Sequence determinants of a minibinder for a cyclin-dependent kinase regulatory subunit

The binder covers a patch of β-sheet, its bordering loops and part of the amino terminus of the cyclin-dependent kinases regulatory subunit from Sar. The strands present tyrosine, histidine and aliphatic side chains, while the loops mix nonpolar residues with polar and charged ones.

Target sequence: MVNYPEDIVYSSKYEDGVYEYRHVTLPRAISKRAQSVMLTKPNGLLREQEWRMLGIQQSRGWQHYLIHKPEPHILLFRRPLGTNPQTGQVDPTWVNSNRKEAEKQ

Starting binder, a helical protein of 65 residues: MSEIEEMFAELFRSKPSPDINAEVRALYEIYKRVLSEPPDSPERRKRLRNIKEYLKELIERNRSQ

Here is the predicted structure of the unmutated complex.
């Protein structure tokens, strides 16, 4: 039997220069609800409101982007580096400013 | 180094496509957590087998690109 945690468990973040990532491990009951919703989705991927309704509490901009097939109760999230965690949007002034500075040099 | 760790090292050295890289990095973080579980538990052994099977799939996909 798969070993489910008693509470939602959040991993530390990791990144690859384009995205930052994290995974979230669900308790059994929440996982059953999550998988039920995922079966209704074309790609099996949850939208933000859907995973928030499960009780996942994380800042804005995280995207459920990949199914972890061996243990589907582990949800894989990513968001672009530079995402504003309060709005979920990439900051265009920071990105534009850095791009303009690099073009000068 | 264990067989699983050698499989991760092969994938990391190969500089896989962005999609495979994202899968490998997520799987590596999951693997590290599994290693902290009691070493003799049947659940830990099953998780390690599942990780190894997924690594085989990722290596095959990486070679097919």
């Amino acid at each position: 039997m798969v070993n489910y945690p008693e509470d939602i468990v959040y991993s530390s973040k990791y990144e690859d220069g384009v995205y930052e990532y994290r995974h979230v491990t669900l308790p059994r009951a929440i996982s059953k609800r999550a998988q039920s919703v995922m079966l209704t989705k074309p790609n099996g991927l949850l939208r933000e409101q859907e995973w928030r309704m499960l009780g996942i509490q994380q800042s804005r901009g995280w995207q459920h982007y990949l199914i972890h097939k061996p243990e589907p109760h582990i949800l894989l999230f990513r968001r672009p580096l530079g995402t504003n965690p309060q709005t979920g949007q990439v900051d265009p002034t920071w990105v534009n400013s850095n791009r303009k500075e690099a073009e000068k040099q | 180094m264990s067989e699983i760790e050698e499989m991760f090292a092969e994938l990391f050295r190969s500089k896989p496509s962005p999609d495979i890289n994202a899968e490998v990095r997520a799987l590596y973080e999951i693997y590290k957590r599994v290693l902290s579980e009691p070493p003799d538990s049947p659940e830990r052994r099953k998780r390690l087998r599942n990780i190894k099977e997924y690594l085989k799939e990722l290596i095959e996909r990486n070679r097919s690109q």

The binder's second helix lies across target Tyr14, Tyr21, His23, Leu66, His68, Ile74 and Leu76, and its third helix reaches target Asn3, His68, Pro70 and Glu71. All structures and outcomes here are computed, and only experiment could confirm them. Each candidate mutates the baseline, meaning the best binder so far, and its mutations are carried forward only where stated.

1. The first candidate combines p.Glu23Arg, p.Leu27Gly, p.Ile30Val and p.Asn50Thr. Binder Glu23 rests on target Leu66 and Ile30 against target His23, His68 and Ile74, while Leu27 and Asn50 graze target His68 and Pro70, respectively. Predicted affinity falls. No reliable binding arrangement emerges, and the loss cannot be assigned to one mutation.

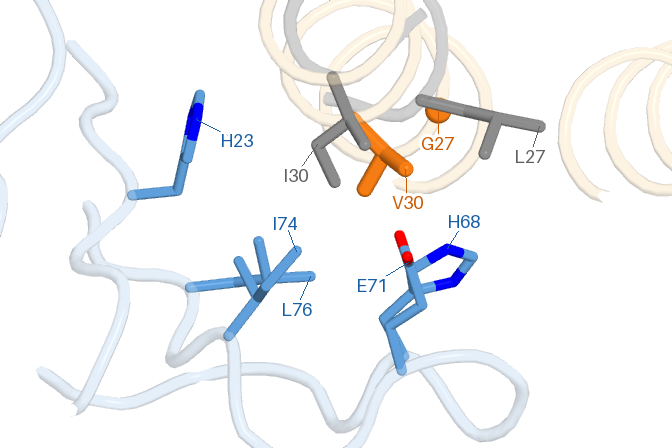
Mutations p.Ile30Val and p.Leu27Gly near target His23, His68 and Ile74, with old side chains gray, new ones orange and target residues blue. Throughout, dashed lines are the polar contacts of just the one model drawn; the discussion ignores those that don't recur across predictions.

2. Mutations p.Ala22Glu and p.Glu29Asp alter second-helix residues touching target Tyr21 and Tyr14, while p.Glu43Lys and p.Arg47Lys alter the third helix's contact with target Asn3 and its salt bridge to target Glu71. The candidate scores below the baseline. Its placement is too uncertain for contacts to explain why.

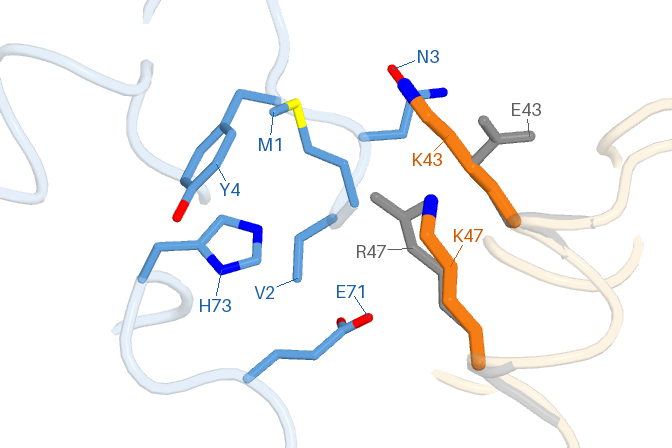
Mutations p.Arg47Lys and p.Glu43Lys, laid onto the earlier pose, near target Asn3 and Glu71.

3. A single charge reversal, p.Arg33Glu, replaces a second-helix arginine that only brushes target Val9. Predicted affinity rises sharply, and this candidate becomes the baseline. Glu33 lies against target His23 and hydrogen-bonds to it, while binder Tyr54 trades target His68 for Lys69. The gain probably arises because a carboxylate can accept a hydrogen bond from the histidine ring, which arginine's side chain cannot.

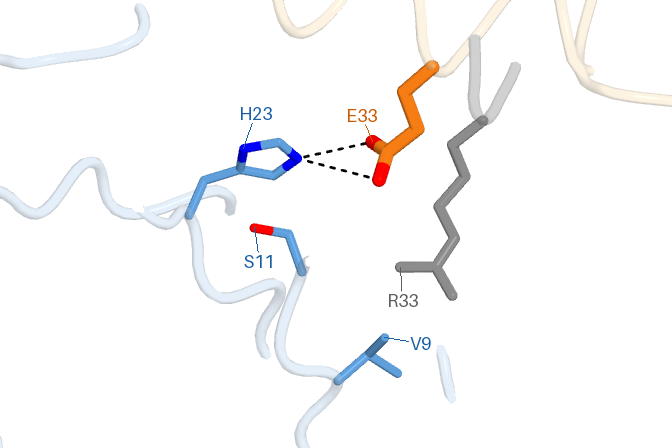
Mutation p.Arg33Glu with target Val9, Ser11 and His23.

4. Mutation p.Ile30Ala shortens the second-helix side chain that sits against target His23 and His68. The modelled interaction gets much weaker. The binder adopts a different pose, with Ala30 touching target Glu71, which suggests that isoleucine's bulk helps seat the helix on the histidines.

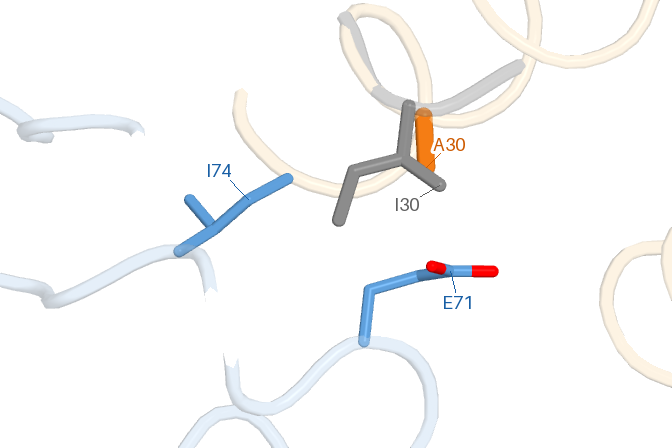
Mutation p.Ile30Ala near target Glu71 and Ile74, with the old binder laid onto the new pose.

5. Here p.Ile30Asn puts a polar group at the same histidine contact, and p.Glu43Gln neutralizes a residue hydrogen-bonded to target Asn3. The predicted effect is strongly negative. Asn30 hydrogen-bonds to target His68 and Glu71 but leaves His23, and binder Gln43 has no lasting partner. The new bonds seem a poor exchange for nonpolar packing, although either mutation could contribute.

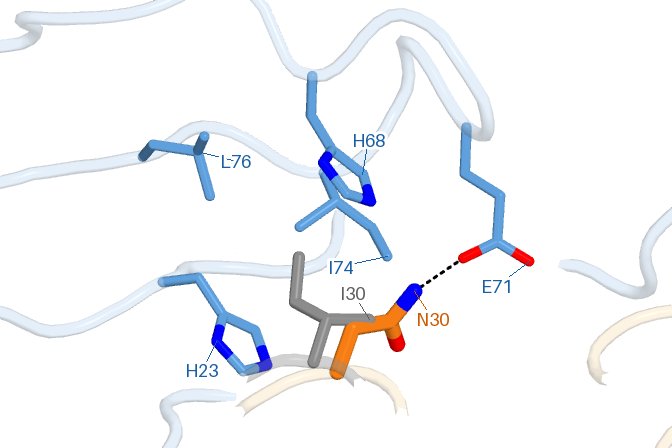
Mutation p.Ile30Asn among target His23, His68 and Glu71.

6. The pair p.Glu33Asp and p.Lys46Ile changes residues that hydrogen-bond to target His23 and to the backbone of target Met1, respectively. Predicted affinity is essentially unchanged, so the baseline stands. Asp33 keeps its hydrogen bond with less packing, whereas Ile46 keeps only packing. A shorter acid appears adequate at position 33, unless the two mutations offset each other.

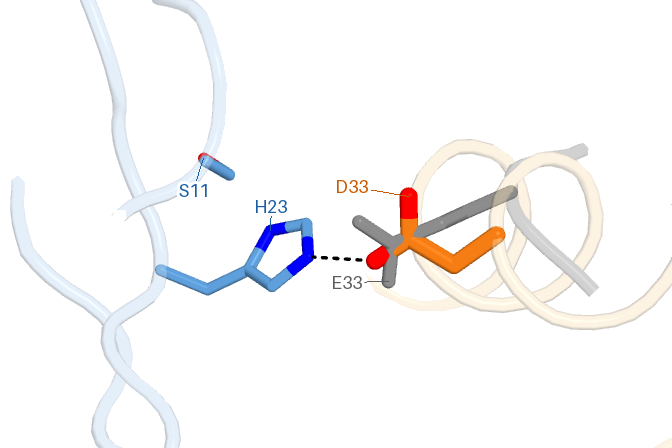
Mutation p.Glu33Asp with target Ser11 and His23.

7. This candidate carries p.Leu27Trp, p.Ile30Val, p.Glu43Ser and p.Asn50Trp. Binder Leu27 and Asn50 both skim target Pro70, while Ile30 meets the two target histidines and Glu43 bonds to target Asn3. It scores far below the baseline and has no dependable pose. Two tryptophans may crowd the interface, but shortening residues 30 and 43 could equally be responsible.

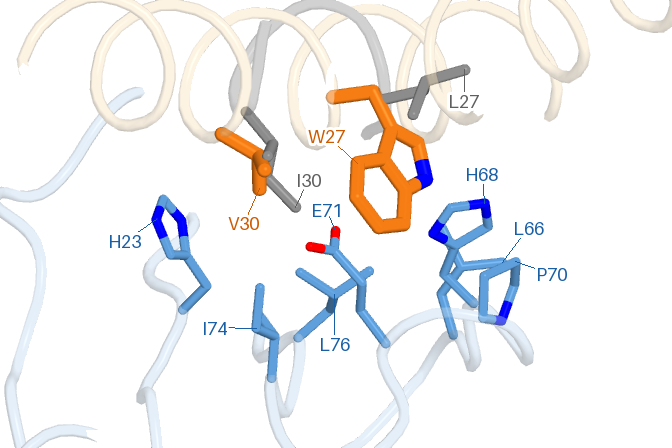
Mutations p.Ile30Val and p.Leu27Trp near target His23, His68 and Pro70.

8. Mutation p.Arg47Tyr replaces the third-helix arginine that forms a salt bridge with target Glu71. Predicted affinity falls steeply. Tyr47 still touches that glutamate, contacts target Val2 and hydrogen-bonds to target Asn3, while the binder shifts and its Tyr54 leaves target Lys69. New contacts here and on the second helix apparently cannot compensate for the lost charge pair.

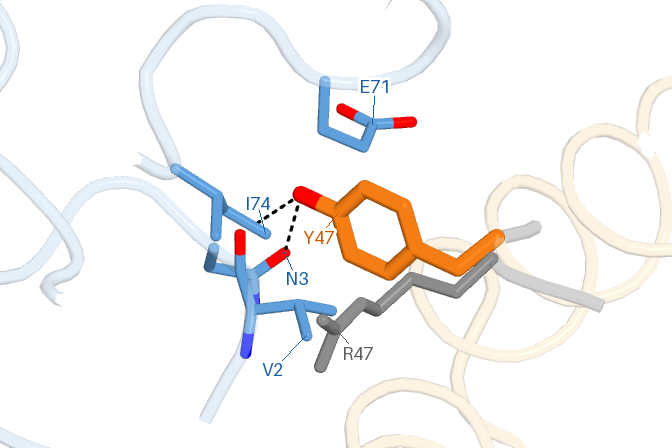
Mutation p.Arg47Tyr with target Val2, Asn3 and Glu71.

9. With p.Ile30Leu, an isomer takes the place of the residue lying against target His23 and His68. The modelled interaction gets weaker. Leu30 retains both histidines and adds target Ile74, and binder Tyr54 moves from target Lys69 to His68. These contacts do not explain the loss, though isoleucine's branching may fit the site better.

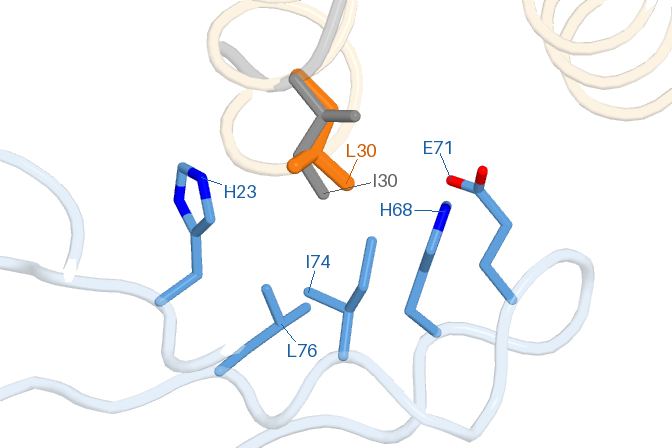
Mutation p.Ile30Leu among target His23, His68 and Ile74.

10. Mutation p.Glu33Leu exchanges the acid bonded to target His23 for a nonpolar side chain of similar size. It is predicted to be very harmful. Leu33 hardly reaches the histidine, and binder Ile30 loses its contact with that ring too, supporting the inference that the hydrogen bond holds this region together.

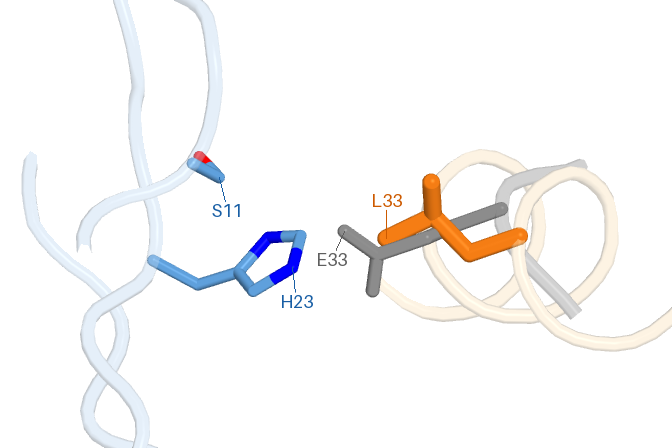
Mutation p.Glu33Leu beside target Ser11 and His23.

11. Two charge reversals, p.Glu33Lys and p.Arg61Glu, affect the partner of target His23 and a third-helix arginine close to the similarly charged target Lys69. The candidate scores far below the baseline. Neither new residue keeps a stable target contact. Losing the histidine bond probably outweighs any relief of repulsion, although the two effects are not separated.

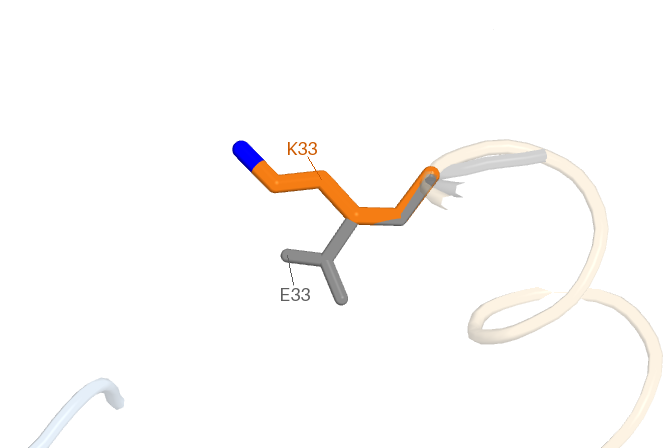
Mutation p.Glu33Lys, with the old binder laid onto the new pose and no target residue close enough to draw.

12. On the second helix, p.Glu23Asn changes a residue that touches target Leu66 and forms a salt bridge with target Lys69, and p.Glu29Tyr changes one resting on target Tyr14. The predicted effect is positive, and both mutations enter the baseline. Each position keeps its packing partner, but the salt bridge disappears. An aromatic ring may suit target Tyr14 better than a carboxylate does, though neither mutation is tested alone.

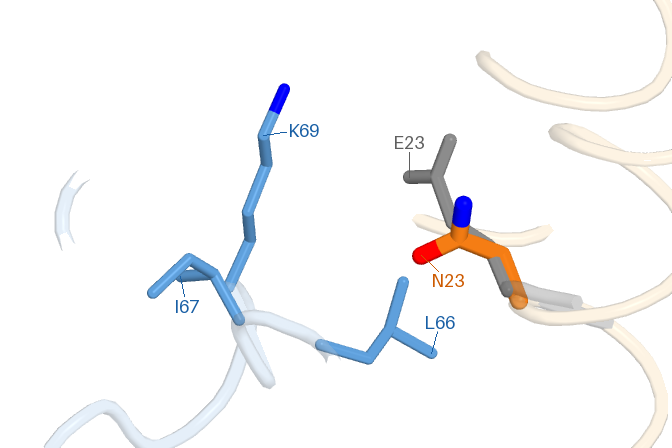
Mutation p.Glu23Asn with target Leu66, Ile67 and Lys69.

13. This candidate combines p.Arg25Phe, p.Ser36Ala, p.Lys46Glu and p.Tyr54Phe. In the baseline, Arg25 forms a salt bridge with target Asp16, Ser36 has no regular partner, Lys46 grazes target Met1 and Val2, and Tyr54 lies on target Lys69 and Pro70. Predicted affinity rises, and all four are carried forward. Phe25 nestles against target Tyr14, Asp16 and Tyr21, while Glu46 contacts target Met1 and Val2 and hydrogen-bonds to the Met1 backbone. Contacts at binder positions 36 and 54 are unchanged. Aromatic packing and an acid beside the target's amino terminus are both plausible contributors.

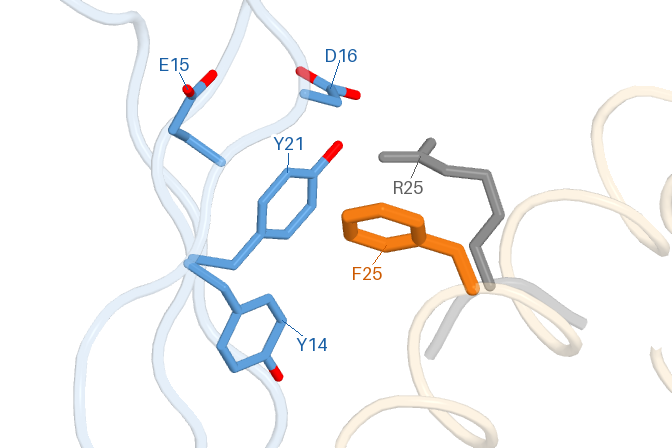
Mutation p.Arg25Phe with target Tyr14, Asp16 and Tyr21.

14. Mutations p.Arg49Asp and p.Ser64Arg alter third-helix residues without persistent target contacts. They are predicted to be harmless, but bring no clear gain and are not kept. Neither new residue engages the target. Elsewhere, binder Glu43 gains a hydrogen bond to target Asn3 while binder Glu46 and Arg47 release target Val2, changes that may cancel.

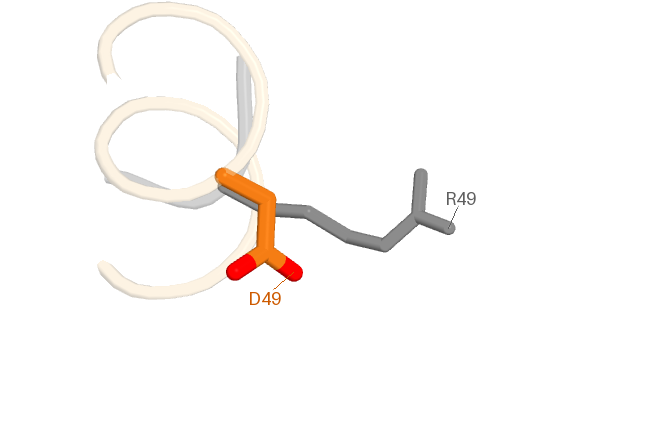
Mutation p.Arg49Asp, with no target residue near enough to show.

15. The pair p.Ile30Val and p.Phe54Leu trims the side chains meeting target His23 and His68, and target Lys69 and Pro70, respectively. The modelled interaction gets far weaker, and the binder cannot be placed with confidence. Reduced packing at either site, or both, is a possible cause.

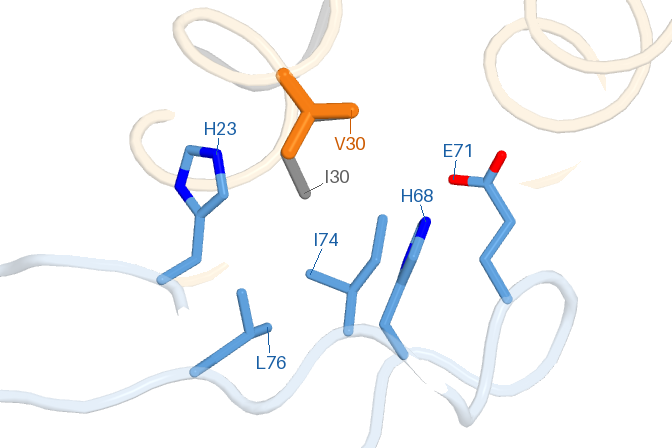
Mutation p.Ile30Val near target His23, His68 and Ile74.

16. Mutation p.Asn50Ala removes a third-helix amide that lightly touches target Val2 and Pro70. The candidate scores about level with the baseline, which is retained. Ala50 still brushes the proline, and neighbouring contacts rearrange as in candidate 14. The amide therefore seems to contribute little.

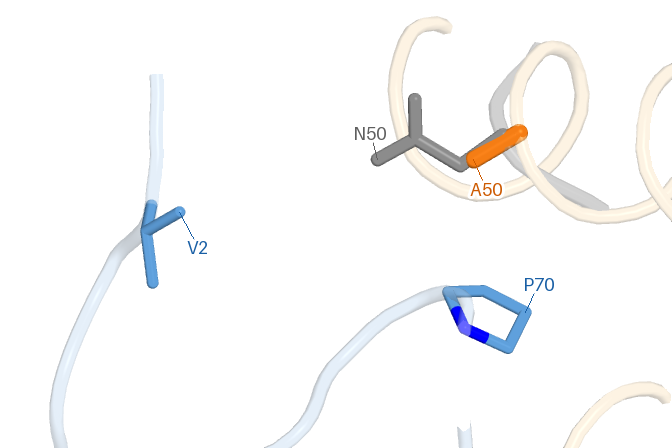
Mutation p.Asn50Ala with target Val2 and Pro70.

17. Mutations p.Met7Ala, in the first helix, and p.Lys56Glu, in the third, replace residues that make no sustained contact with the target. Predicted affinity holds steady, and neither is adopted. The new side chains also stay off the interface, which probably explains the tolerance.

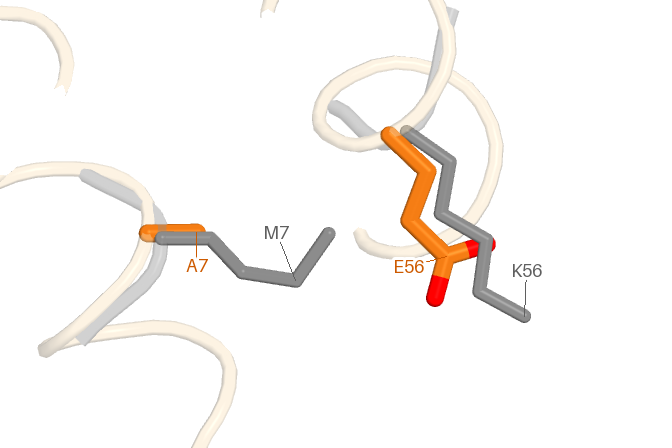
Mutations p.Met7Ala and p.Lys56Glu, with no target residue within drawing range.

18. This candidate carries p.Glu33Asp, p.Glu46Met, p.Arg47Leu and p.Glu57Leu. The first three old residues bond to target His23, Met1 and Glu71, respectively, while the fourth just reaches target Lys69. The predicted effect is strongly negative, and no trustworthy pose results. Since Asp33 is tolerated in candidate 6, suspicion falls on the third helix, particularly the lost charge of Arg47.

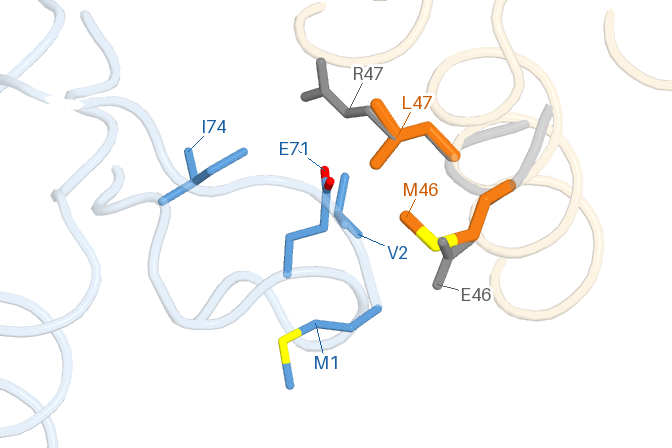
Mutations p.Arg47Leu and p.Glu46Met, laid onto the earlier pose, near target Met1, Val2 and Glu71.

19. Mutation p.Ala26Arg enlarges the second-helix residue facing target Leu76, while p.Tyr29Ala removes the ring resting on target Tyr14. Predicted affinity falls markedly, and the binding arrangement is unresolved. Arginine may be too large and charged for this nonpolar spot, and lost aromatic packing may also matter.

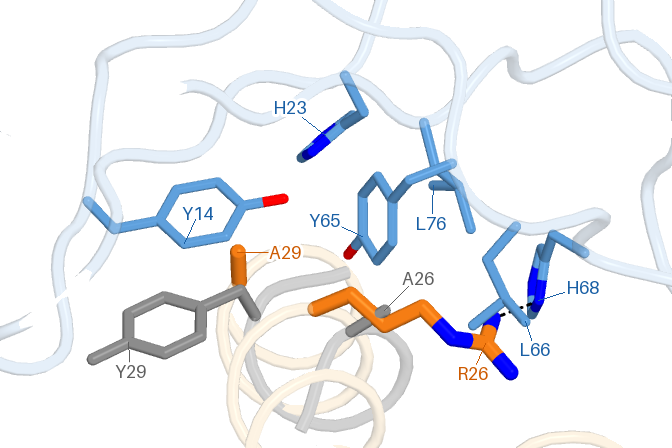
Mutations p.Ala26Arg and p.Tyr29Ala near target Tyr14, Leu66 and Leu76.

Candidate 13 is the best design overall, with a confidently modelled interface and a predicted affinity far above that of the starting binder. It carries p.Glu23Asn, p.Arg25Phe, p.Glu29Tyr, p.Arg33Glu, p.Ser36Ala, p.Lys46Glu and p.Tyr54Phe.

Final sequence: MSEIEEMFAELFRSKPSPDINANVFALYYIYKEVLAEPPDSPERRERLRNIKEFLKELIERNRSQ

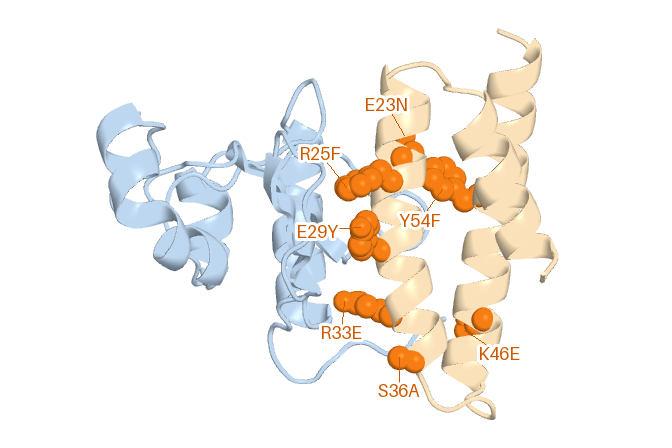
The whole final complex, with the target pale blue, the binder pale orange and side chains that differ from the start as orange spheres.

The predictions most clearly favor three binder features: an acid at position 33 to hydrogen-bond with target His23, isoleucine at 30 against target His23 and His68, and arginine at 47 paired with target Glu71. Less directly, because the evidence comes from combined mutations, they favor aromatic rings at 25 and 29 around target Tyr14, alanine at 26 over target Leu76, and an aromatic ring at 54 on target Lys69 and Pro70. The same caution applies to asparagine at 23 beside target Leu66 and to glutamates at 43 and 46 by the target's amino terminus. Binder positions 7, 49, 50, 56 and 64 appear tolerant of the changes tried. The predictions argue against a basic or nonpolar residue at 33, a smaller, polar or differently branched residue at 30, replacing Arg47, and combining added bulk at 26 with loss of the ring at 29.